User: The target is a bacterial DUF86 domain-containing protein.

Target sequence: MGQPEDRVLLLDMLDHARRAVQAVSGRNRADLDTDAVLAAALERFIEVLGEAAGKVSEATRSEAPAIPWLGIIGMRNRLVHGYASVDHDIVWDVVTRDLPALLTELEHLLKA

Starting minibinder: EEEEEREEEEEELRAEILALLAILDELRAEYKELAAELEEAEEAGGDEAEPESFRAQMEAVEEDAEEVPQQIGELIEELFEIRQ

The two are predicted to dock like this:
Amino acid sequence: MGQPEDRVLLLDMLDHARRAVQAVSGRNRADLDTDAVLAAALERFIEVLGEAAGKVSEATRSEAPAIPWLGIIGMRNRLVHGYASVDHDIVWDVVTRDLPALLTELEHLLKA
Amino acid sequence: EEEEEREEEEEELRAEILALLAILDELRAEYKELAAELEEAEEAGGDEAEPESFRAQMEAVEEDAEEVPQQIGELIEELFEIRQ
């Protein structure tokens, strides 16, 4: 890992990815439609995750090519650029399908 | 005792988040409505001032709401720290 700021950013990504995965534990997709606080929390955690990912240096991103950097950053940009509603199906899929693998990759990268 | 205090604090944070989410929903609905009106005005063949008025209103809604998502996010971070 080439820069100290990258480590802080990676830890921030890890923390918020963990919070998102933990927040959906024992939940189902329909809960995003009935629990507005849960939905807002997942959107927030993805936003912070994507913002941190956008700041990670190119050198560090190249060391972790299994992490879908552009996809993570793109989700953040959608949330920042407007007041259009975020699709809860997409939020659910990101948290339940993509983030668990991201946690594994981040944990591995941070142990190095 | 301490668990009851945490539950009250959590309930207050959830209520604040819900109130701000309702405000944000109203602003999002206003933005959507203005966007639809802008599209209609532009399709009507506009060199007219009407499309620019809608754009200005949309910008005002964005400025009014710029802080709300950040306030919600800060409260969410606080809420999930309590639950840990």
């Amino acid at each position: 890992m080439g820069q100290p700021e990258d480590r802080v950013l990676l830890l921030d990504m890890l923390d918020h990815a963990r919070r998102a995965v933990q927040a959906v534990s024992g939940r189902n997709r329909a809960d995003l439609d009935t629990d507005a606080v849960l939905a807002a929390a997942l959107e927030r955690f993805i936003e912070v995750l994507g913002e941190a990912a956008g700041k990670v240096s190119e050198a560090t991103r190249s060391e972790a090519p299994a992490i879908p950097w552009l996809g993570i950053i793109g989700m953040r940009n959608r949330l920042v650029h407007g007041y259009a509603s975020v699709d809860h199906d997409i939020v659910w899929d990101v948290v339940t399908r993509d983030l668990p693998a991201l946690l594994t990759e981040l944990e591995h990268l941070l142990k190095a | 005792e301490e668990e009851e205090e945490r539950e009250e604090e959590e309930e207050e944070l959830r209520a604040e988040i819900l109130a701000l989410l309702a405000i944000l929903d109203e602003l999002r609905a206003e933005y959507k409505e203005l966007a639809a009106e802008l599209e209609e005005a532009e399709e009507a063949g506009g060199d007219e001032a009407e499309p620019e008025s809608f754009r200005a209103q949309m910008e005002a809604v964005e400025e009014d709401a710029e802080e709300v998502p950040q306030q919600i996010g800060e409260l969410i971070e606080e809420l999930f720290e309590i639950r840990q």

Model: All structures and binding outcomes here are computed predictions, not measurements.

User: Binder Glu40, in helix 1, has no steady target contact. Is p.Glu40Ala neutral for binding?

Model: Yes, it is predicted to be neutral. Alanine makes no steady contact either, which probably explains it. The starting design remains the template, the best so far.

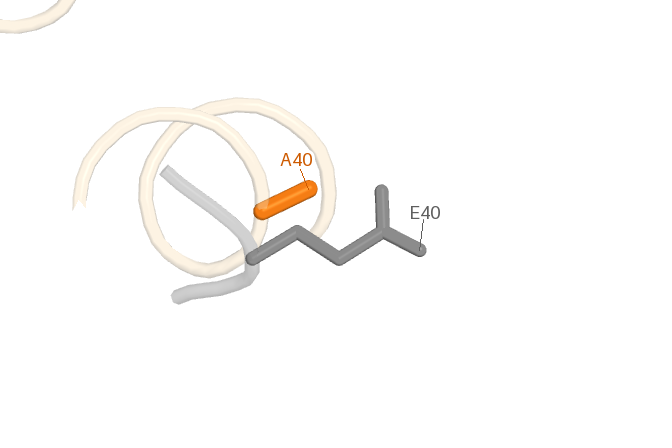
Close-up of p.Glu40Ala, with the old side chain gray and the new orange; target residues, otherwise blue, are too distant to appear. Each close-up shows one of several predicted models, with close polar atoms joined by dashes; the discussion ignores those that don't recur across predictions.

User: Binder Pro69, in helix 2, also lacks a steady partner. Which binds more strongly, p.Pro69Arg or the template?

Model: The variant is predicted to be stronger and becomes the template. Arg69 forms a salt bridge with target Glu47, apparently outweighing repulsion from nearby target Arg76.

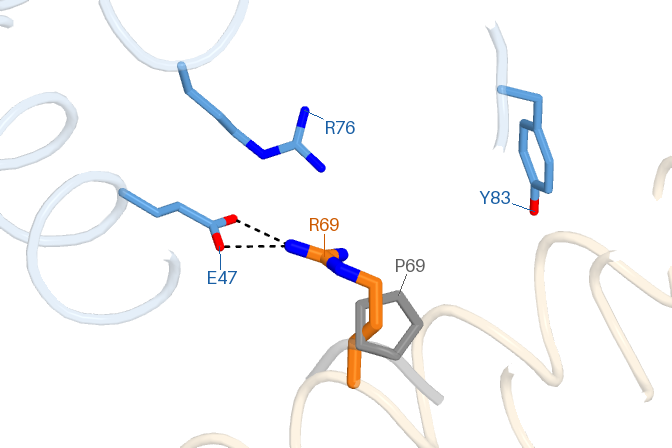
The p.Pro69Arg edit with target Glu47, Arg76 and Tyr83.

User: In helix 1, Leu18 contacts target Val37. In helix 2, Phe80 nestles against target Ala23, Ala41 and Phe45, and Glu81 grazes target Arg19. What does p.Leu18Val/p.Phe80Asp/p.Glu81Leu do to affinity?

Model: It reduces predicted affinity. Val18 hardly reaches the target and Leu81 loses contact. Asp80 pairs with target Arg19, but a charge probably suits this hydrophobic patch poorly.

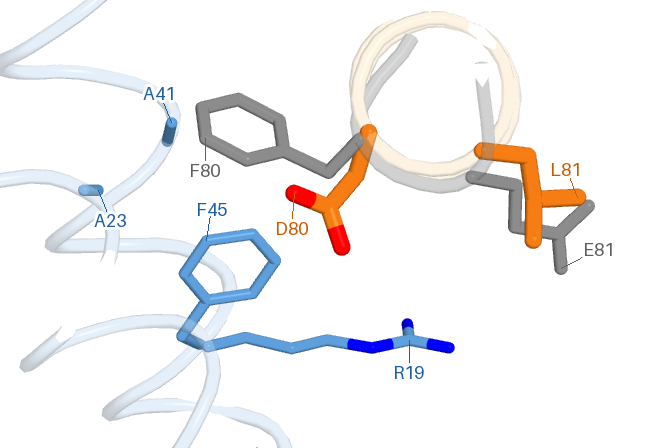
Edits p.Phe80Asp/p.Glu81Leu with target Arg19, Ala23, Ala41 and Phe45.

User: Arg14, in helix 1, contacts target Asp35 and Val37; Glu62, in helix 2, meets target Tyr83. Is p.Arg14Trp/p.Glu62Phe/p.Phe80Leu neutral?

Model: No, it is predicted to be highly detrimental. The complex cannot be modelled reliably, so contacts offer no explanation.

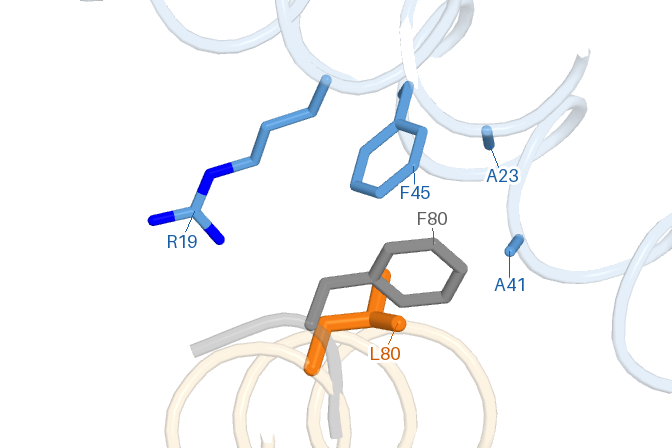
The p.Phe80Leu edit with target Ala23, Ala41 and Phe45.

User: Leu79, in helix 2, brushes target Val37. How does p.Arg14Lys/p.Leu18Met/p.Leu79Tyr/p.Phe80Asn rank against the template?

Model: The template is predicted to bind far more strongly. Lys14, Met18 and Tyr79 all contact target Val37, but the salt bridge to target Asp35 disappears and Asn80 only skims the surface. Losing the Phe80 ring is a likely cause.

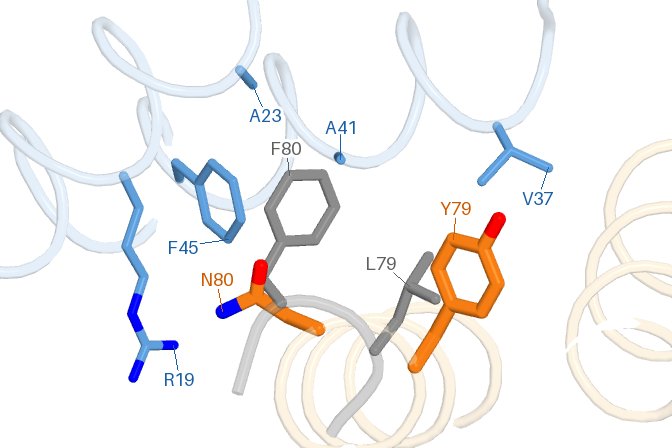
Edits p.Leu79Tyr/p.Phe80Asn with target Arg19, Val37 and Phe45.

User: Arg28, in helix 1, lies against target Tyr83 and Ala84. In helix 2, Ile76 covers target Ala40, Ala41, Arg44 and Phe45, while Glu77 bonds with target His16, Arg19 and Arg44. How does p.Arg28Gly/p.Arg69Asn/p.Ile76Leu/p.Glu77Gln affect affinity?

Model: Predicted affinity falls sharply. Gly28 loses contact, Asn69 and Gln77 form no salt bridges, and Leu76 misses target Phe45. These losses may add up.

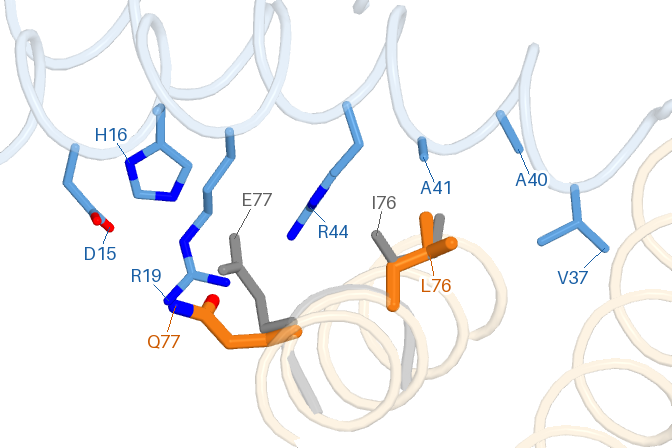
Edits p.Ile76Leu/p.Glu77Gln with target His16, Arg19, Ala40, Ala41 and Arg44.

User: Gly73, in helix 2, just reaches target Arg44. Is p.Gly73Asp/p.Glu77Gln/p.Glu81Thr neutral?

Model: No, modelled binding is much weaker. Asp73 pairs with target Arg44, but binder positions 69 and 77 lose their salt bridges. A side chain at 73 may disturb the fit.

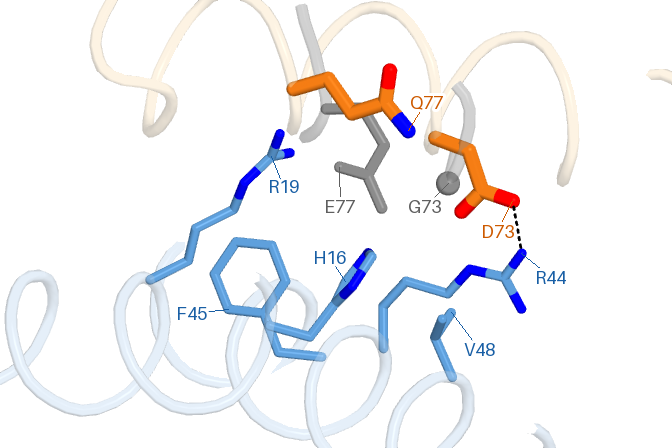
Edits p.Gly73Asp/p.Glu77Gln with target His16, Arg19 and Arg44.

User: In helix 2, Ala65 grazes target Tyr83, and Gln70 grazes target Arg44. Which is stronger, p.Glu62Gln/p.Ala65Ile/p.Gln70Glu/p.Ile76Val or the template?

Model: The variant is predicted to be stronger, and all four edits enter the template. Glu70 forms a salt bridge with target Arg44, and Val76 still covers target Ala40, Ala41 and Arg44. Gln62 and Ile65 lightly touch target Tyr83 and Gly82, respectively. The new charge pair plausibly helps, though no edit is isolated.

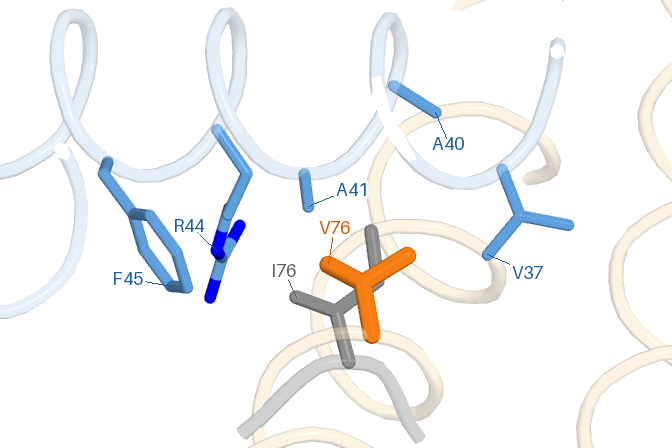
The p.Ile76Val edit with target Ala40, Ala41 and Arg44.

User: Glu77 now pairs with target Arg19 and Arg44. What does p.Glu77Ile do to affinity?

Model: It leaves predicted affinity about the same, so the template stays. Ile77 still rests against target Arg44, suggesting that those salt bridges are dispensable here.

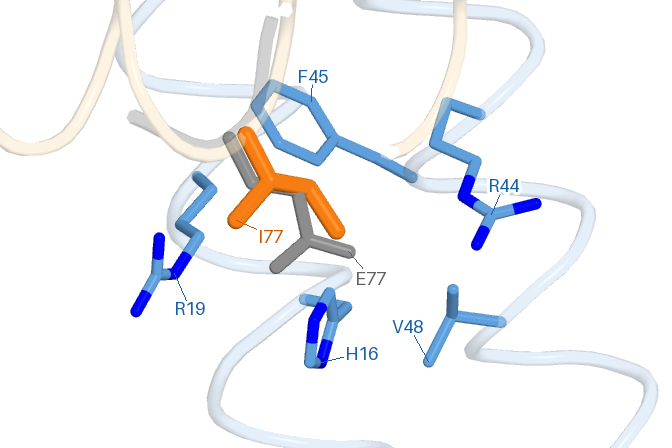
The p.Glu77Ile edit with target His16, Arg19 and Arg44.

User: Glu74, in helix 2, skims target Arg44. Is p.Glu74Leu/p.Val76Ala/p.Phe80Gln neutral?

Model: No, it is predicted to be very damaging. Leu74 stays peripheral, Ala76 keeps only target Ala41, and Gln80 only target Phe45. Binder Glu70 and Glu81 lose their salt bridges. The hydrophobic centre probably becomes underfilled.

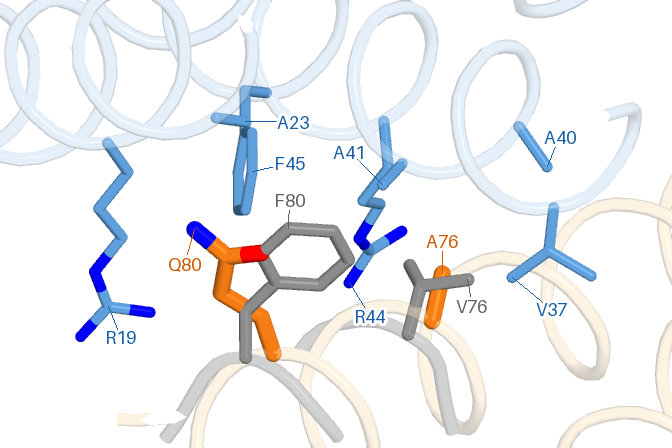
Edits p.Val76Ala/p.Phe80Gln with target Ala23, Ala40, Ala41 and Phe45.

User: Ala35, in helix 1, makes no lasting contact. How does p.Ala35Leu rank against the template?

Model: They look equivalent in the predictions, and the template is unchanged. Leu35 reaches target Tyr83, perhaps too far out at the rim to matter.

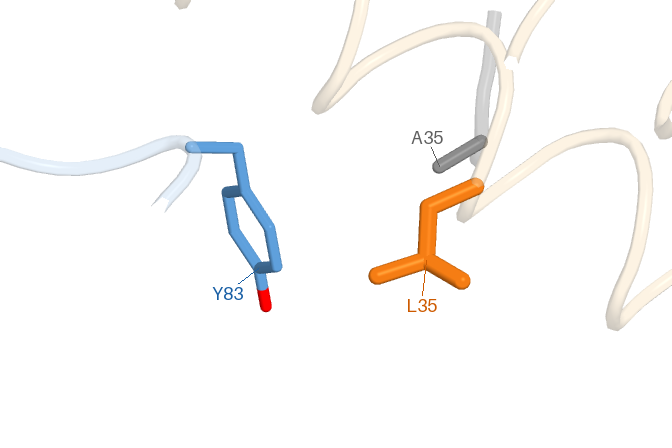
The p.Ala35Leu edit with target Tyr83.

User: Ile17, in helix 1, contacts target Val37, and Glu81 now pairs with target Arg19. How does p.Ile17Val/p.Gly73Glu/p.Val76Ile/p.Glu81Asp affect affinity?

Model: It greatly reduces predicted affinity. Val17 and Asp81 keep those partners, but binder Arg28 and Tyr31 slip off target Tyr83. Glu73 bridges to target Arg44 while approaching the like-charged target Glu47. Since earlier templates accommodate Ile76, Glu73 is the likelier problem.

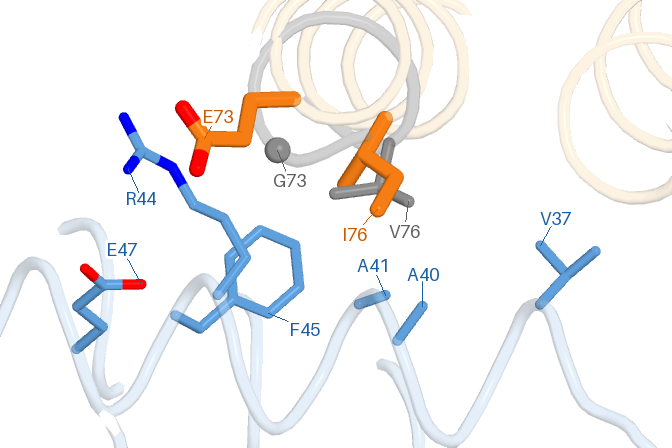
Edits p.Gly73Glu/p.Val76Ile with target Ala41, Arg44 and Glu47.

User: Arg28 now hydrogen-bonds to the backbone of target Gly82, and its helix 1 neighbour Tyr31 leans on target Tyr83. Is p.Arg28Ala/p.Tyr31Phe/p.Val76His/p.Glu81Met neutral?

Model: No, predicted binding is far worse, with no dependable arrangement from which to read contacts. Bulky, polar histidine might fit poorly against the target's alanines.

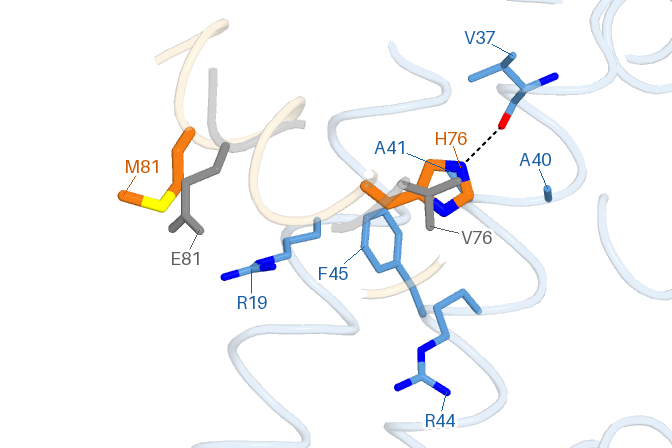
Edits p.Val76His/p.Glu81Met with target Arg19, Ala40 and Ala41.

User: In helix 2, Glu52 has no steady partner, Gln62 brushes target Tyr83, and Arg69 bonds with target Glu47 and the target Leu79 backbone. Which is stronger, p.Arg28Asn/p.Glu52Asp/p.Gln62Glu/p.Arg69Lys or the template?

Model: The template is predicted to be stronger. Glu62 gains a hydrogen bond to target Tyr83, but Asn28 and Asp52 make no steady contact, and Lys69 keeps neither bond. Arginine's reach and branched tip may matter beyond its charge.

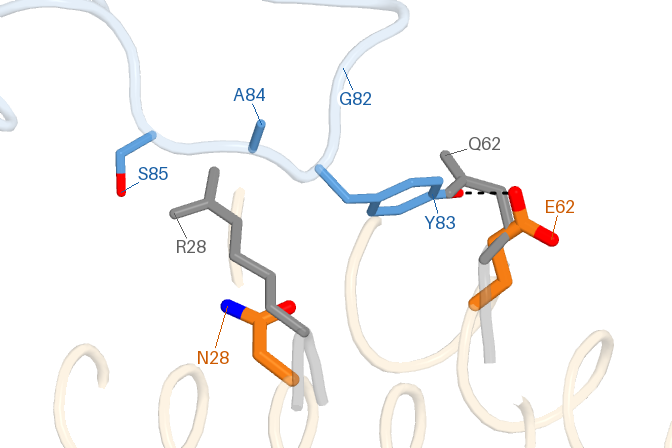
Edits p.Arg28Asn/p.Gln62Glu with target Gly82, Tyr83, Ala84 and Ser85.

User: Glu70 pairs with target Arg44, which Val76 also contacts. What does p.Glu70Asp/p.Glu74Gln/p.Val76Gln/p.Glu81Thr do to affinity?

Model: Computed affinity drops steeply. Asp70, Gln74 and Thr81 all disengage. Gln76 hydrogen-bonds to the target Val37 backbone, but Phe80 leaves target Ala23 and Ala41. Lost salt bridges and disturbed packing probably both contribute.

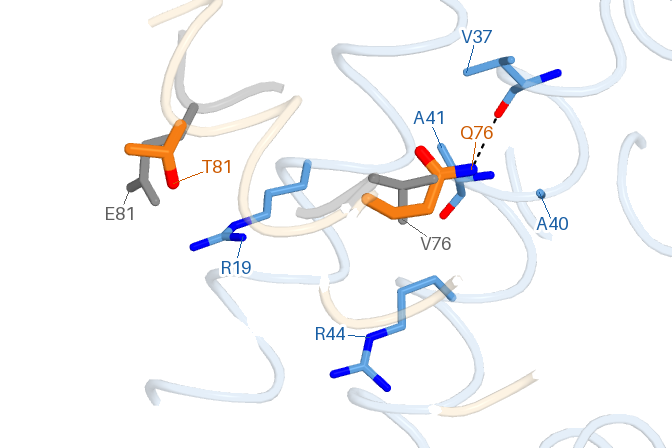
Edits p.Val76Gln/p.Glu81Thr with target Arg19, Val37, Ala40 and Ala41.

User: Pro51 and Arg83, in helix 2, lack steady contacts, while Phe80 occupies the hydrophobic patch. Is p.Pro51Lys/p.Phe80Tyr/p.Arg83Met neutral?

Model: No, it is predicted to be beneficial, and all three edits join the template. Tyr80 keeps target Ala23, Ala41 and Phe45, Lys51 and Met83 stay unengaged, and binder Arg14 loses its partners. The contacts do not explain the gain.

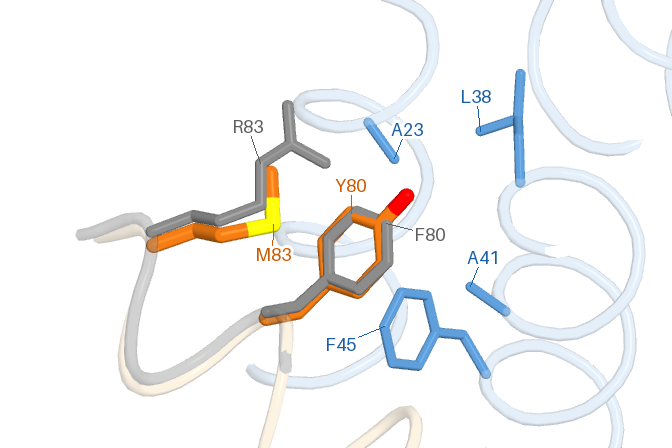
Edits p.Phe80Tyr/p.Arg83Met with target Ala23, Leu38, Ala41 and Phe45.

User: Leu18 still meets target Val37, and Ile65 now sits against target Gly82 and Tyr83. How does p.Leu18Glu/p.Ile65Met/p.Gly73Met/p.Glu81Gln rank against the template?

Model: The template is expected to bind much more strongly. Glu18 keeps target Val37 and Met65 keeps target Tyr83. Met73 presses against target Arg44 and Glu47, while binder positions 70 and 81 lose their salt bridges. Crowding at 73 and a charge beside valine are plausible causes.

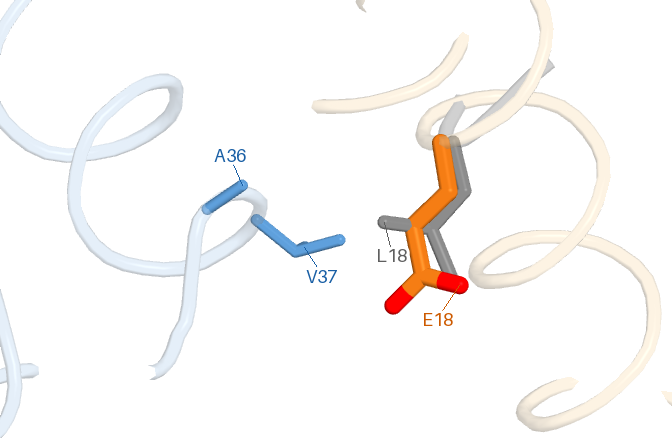
The p.Leu18Glu edit with target Ala36 and Val37.

User: Which design is best overall?

Model: The one carrying p.Pro51Lys/p.Glu62Gln/p.Ala65Ile/p.Pro69Arg/p.Gln70Glu/p.Ile76Val/p.Phe80Tyr/p.Arg83Met. It is predicted to bind far better than the start, with a confidently modelled interface.

Final sequence: EEEEEREEEEEELRAEILALLAILDELRAEYKELAAELEEAEEAGGDEAEKESFRAQMEAVQEDIEEVREQIGELVEELYEIMQ

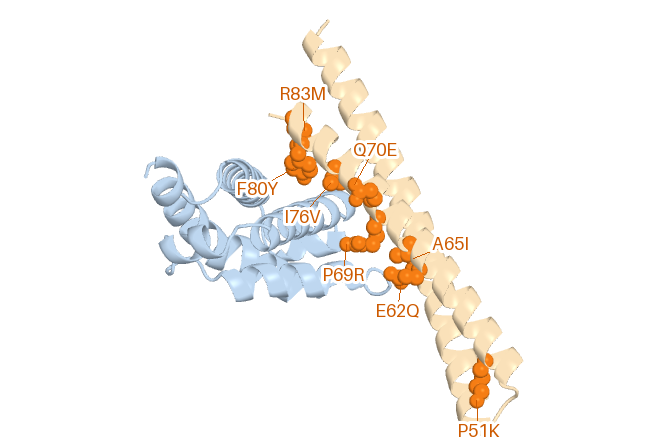
The final complex, with the target pale blue, the binder pale orange and side chains that differ from the start as orange spheres.

User: What does this target want from a binder?

Model: The predictions favor a hydrophobic centre: valine or isoleucine at binder position 76 over target Ala40 and Ala41, and an aromatic ring at 80 against target Ala23, Ala41 and Phe45. Binder Ile17, Leu18 and Leu21 extend that surface over target Ala36, Val37 and Ala40.

Around it, they favor complementary charges: binder Arg69 with target Glu47, the only gain traced to a single edit, then Glu70 with target Arg44 and Glu81 with target Arg19. Binder Arg28, Tyr31 and Ile65 hold the loop around target Tyr83, while binder position 77 accepts glutamate or isoleucine.

They disfavor replacing binder Gly73, shortening Arg28 or Arg69, putting tiny or polar residues at 76, and removing the ring at 80, although these warnings all come from combined edits.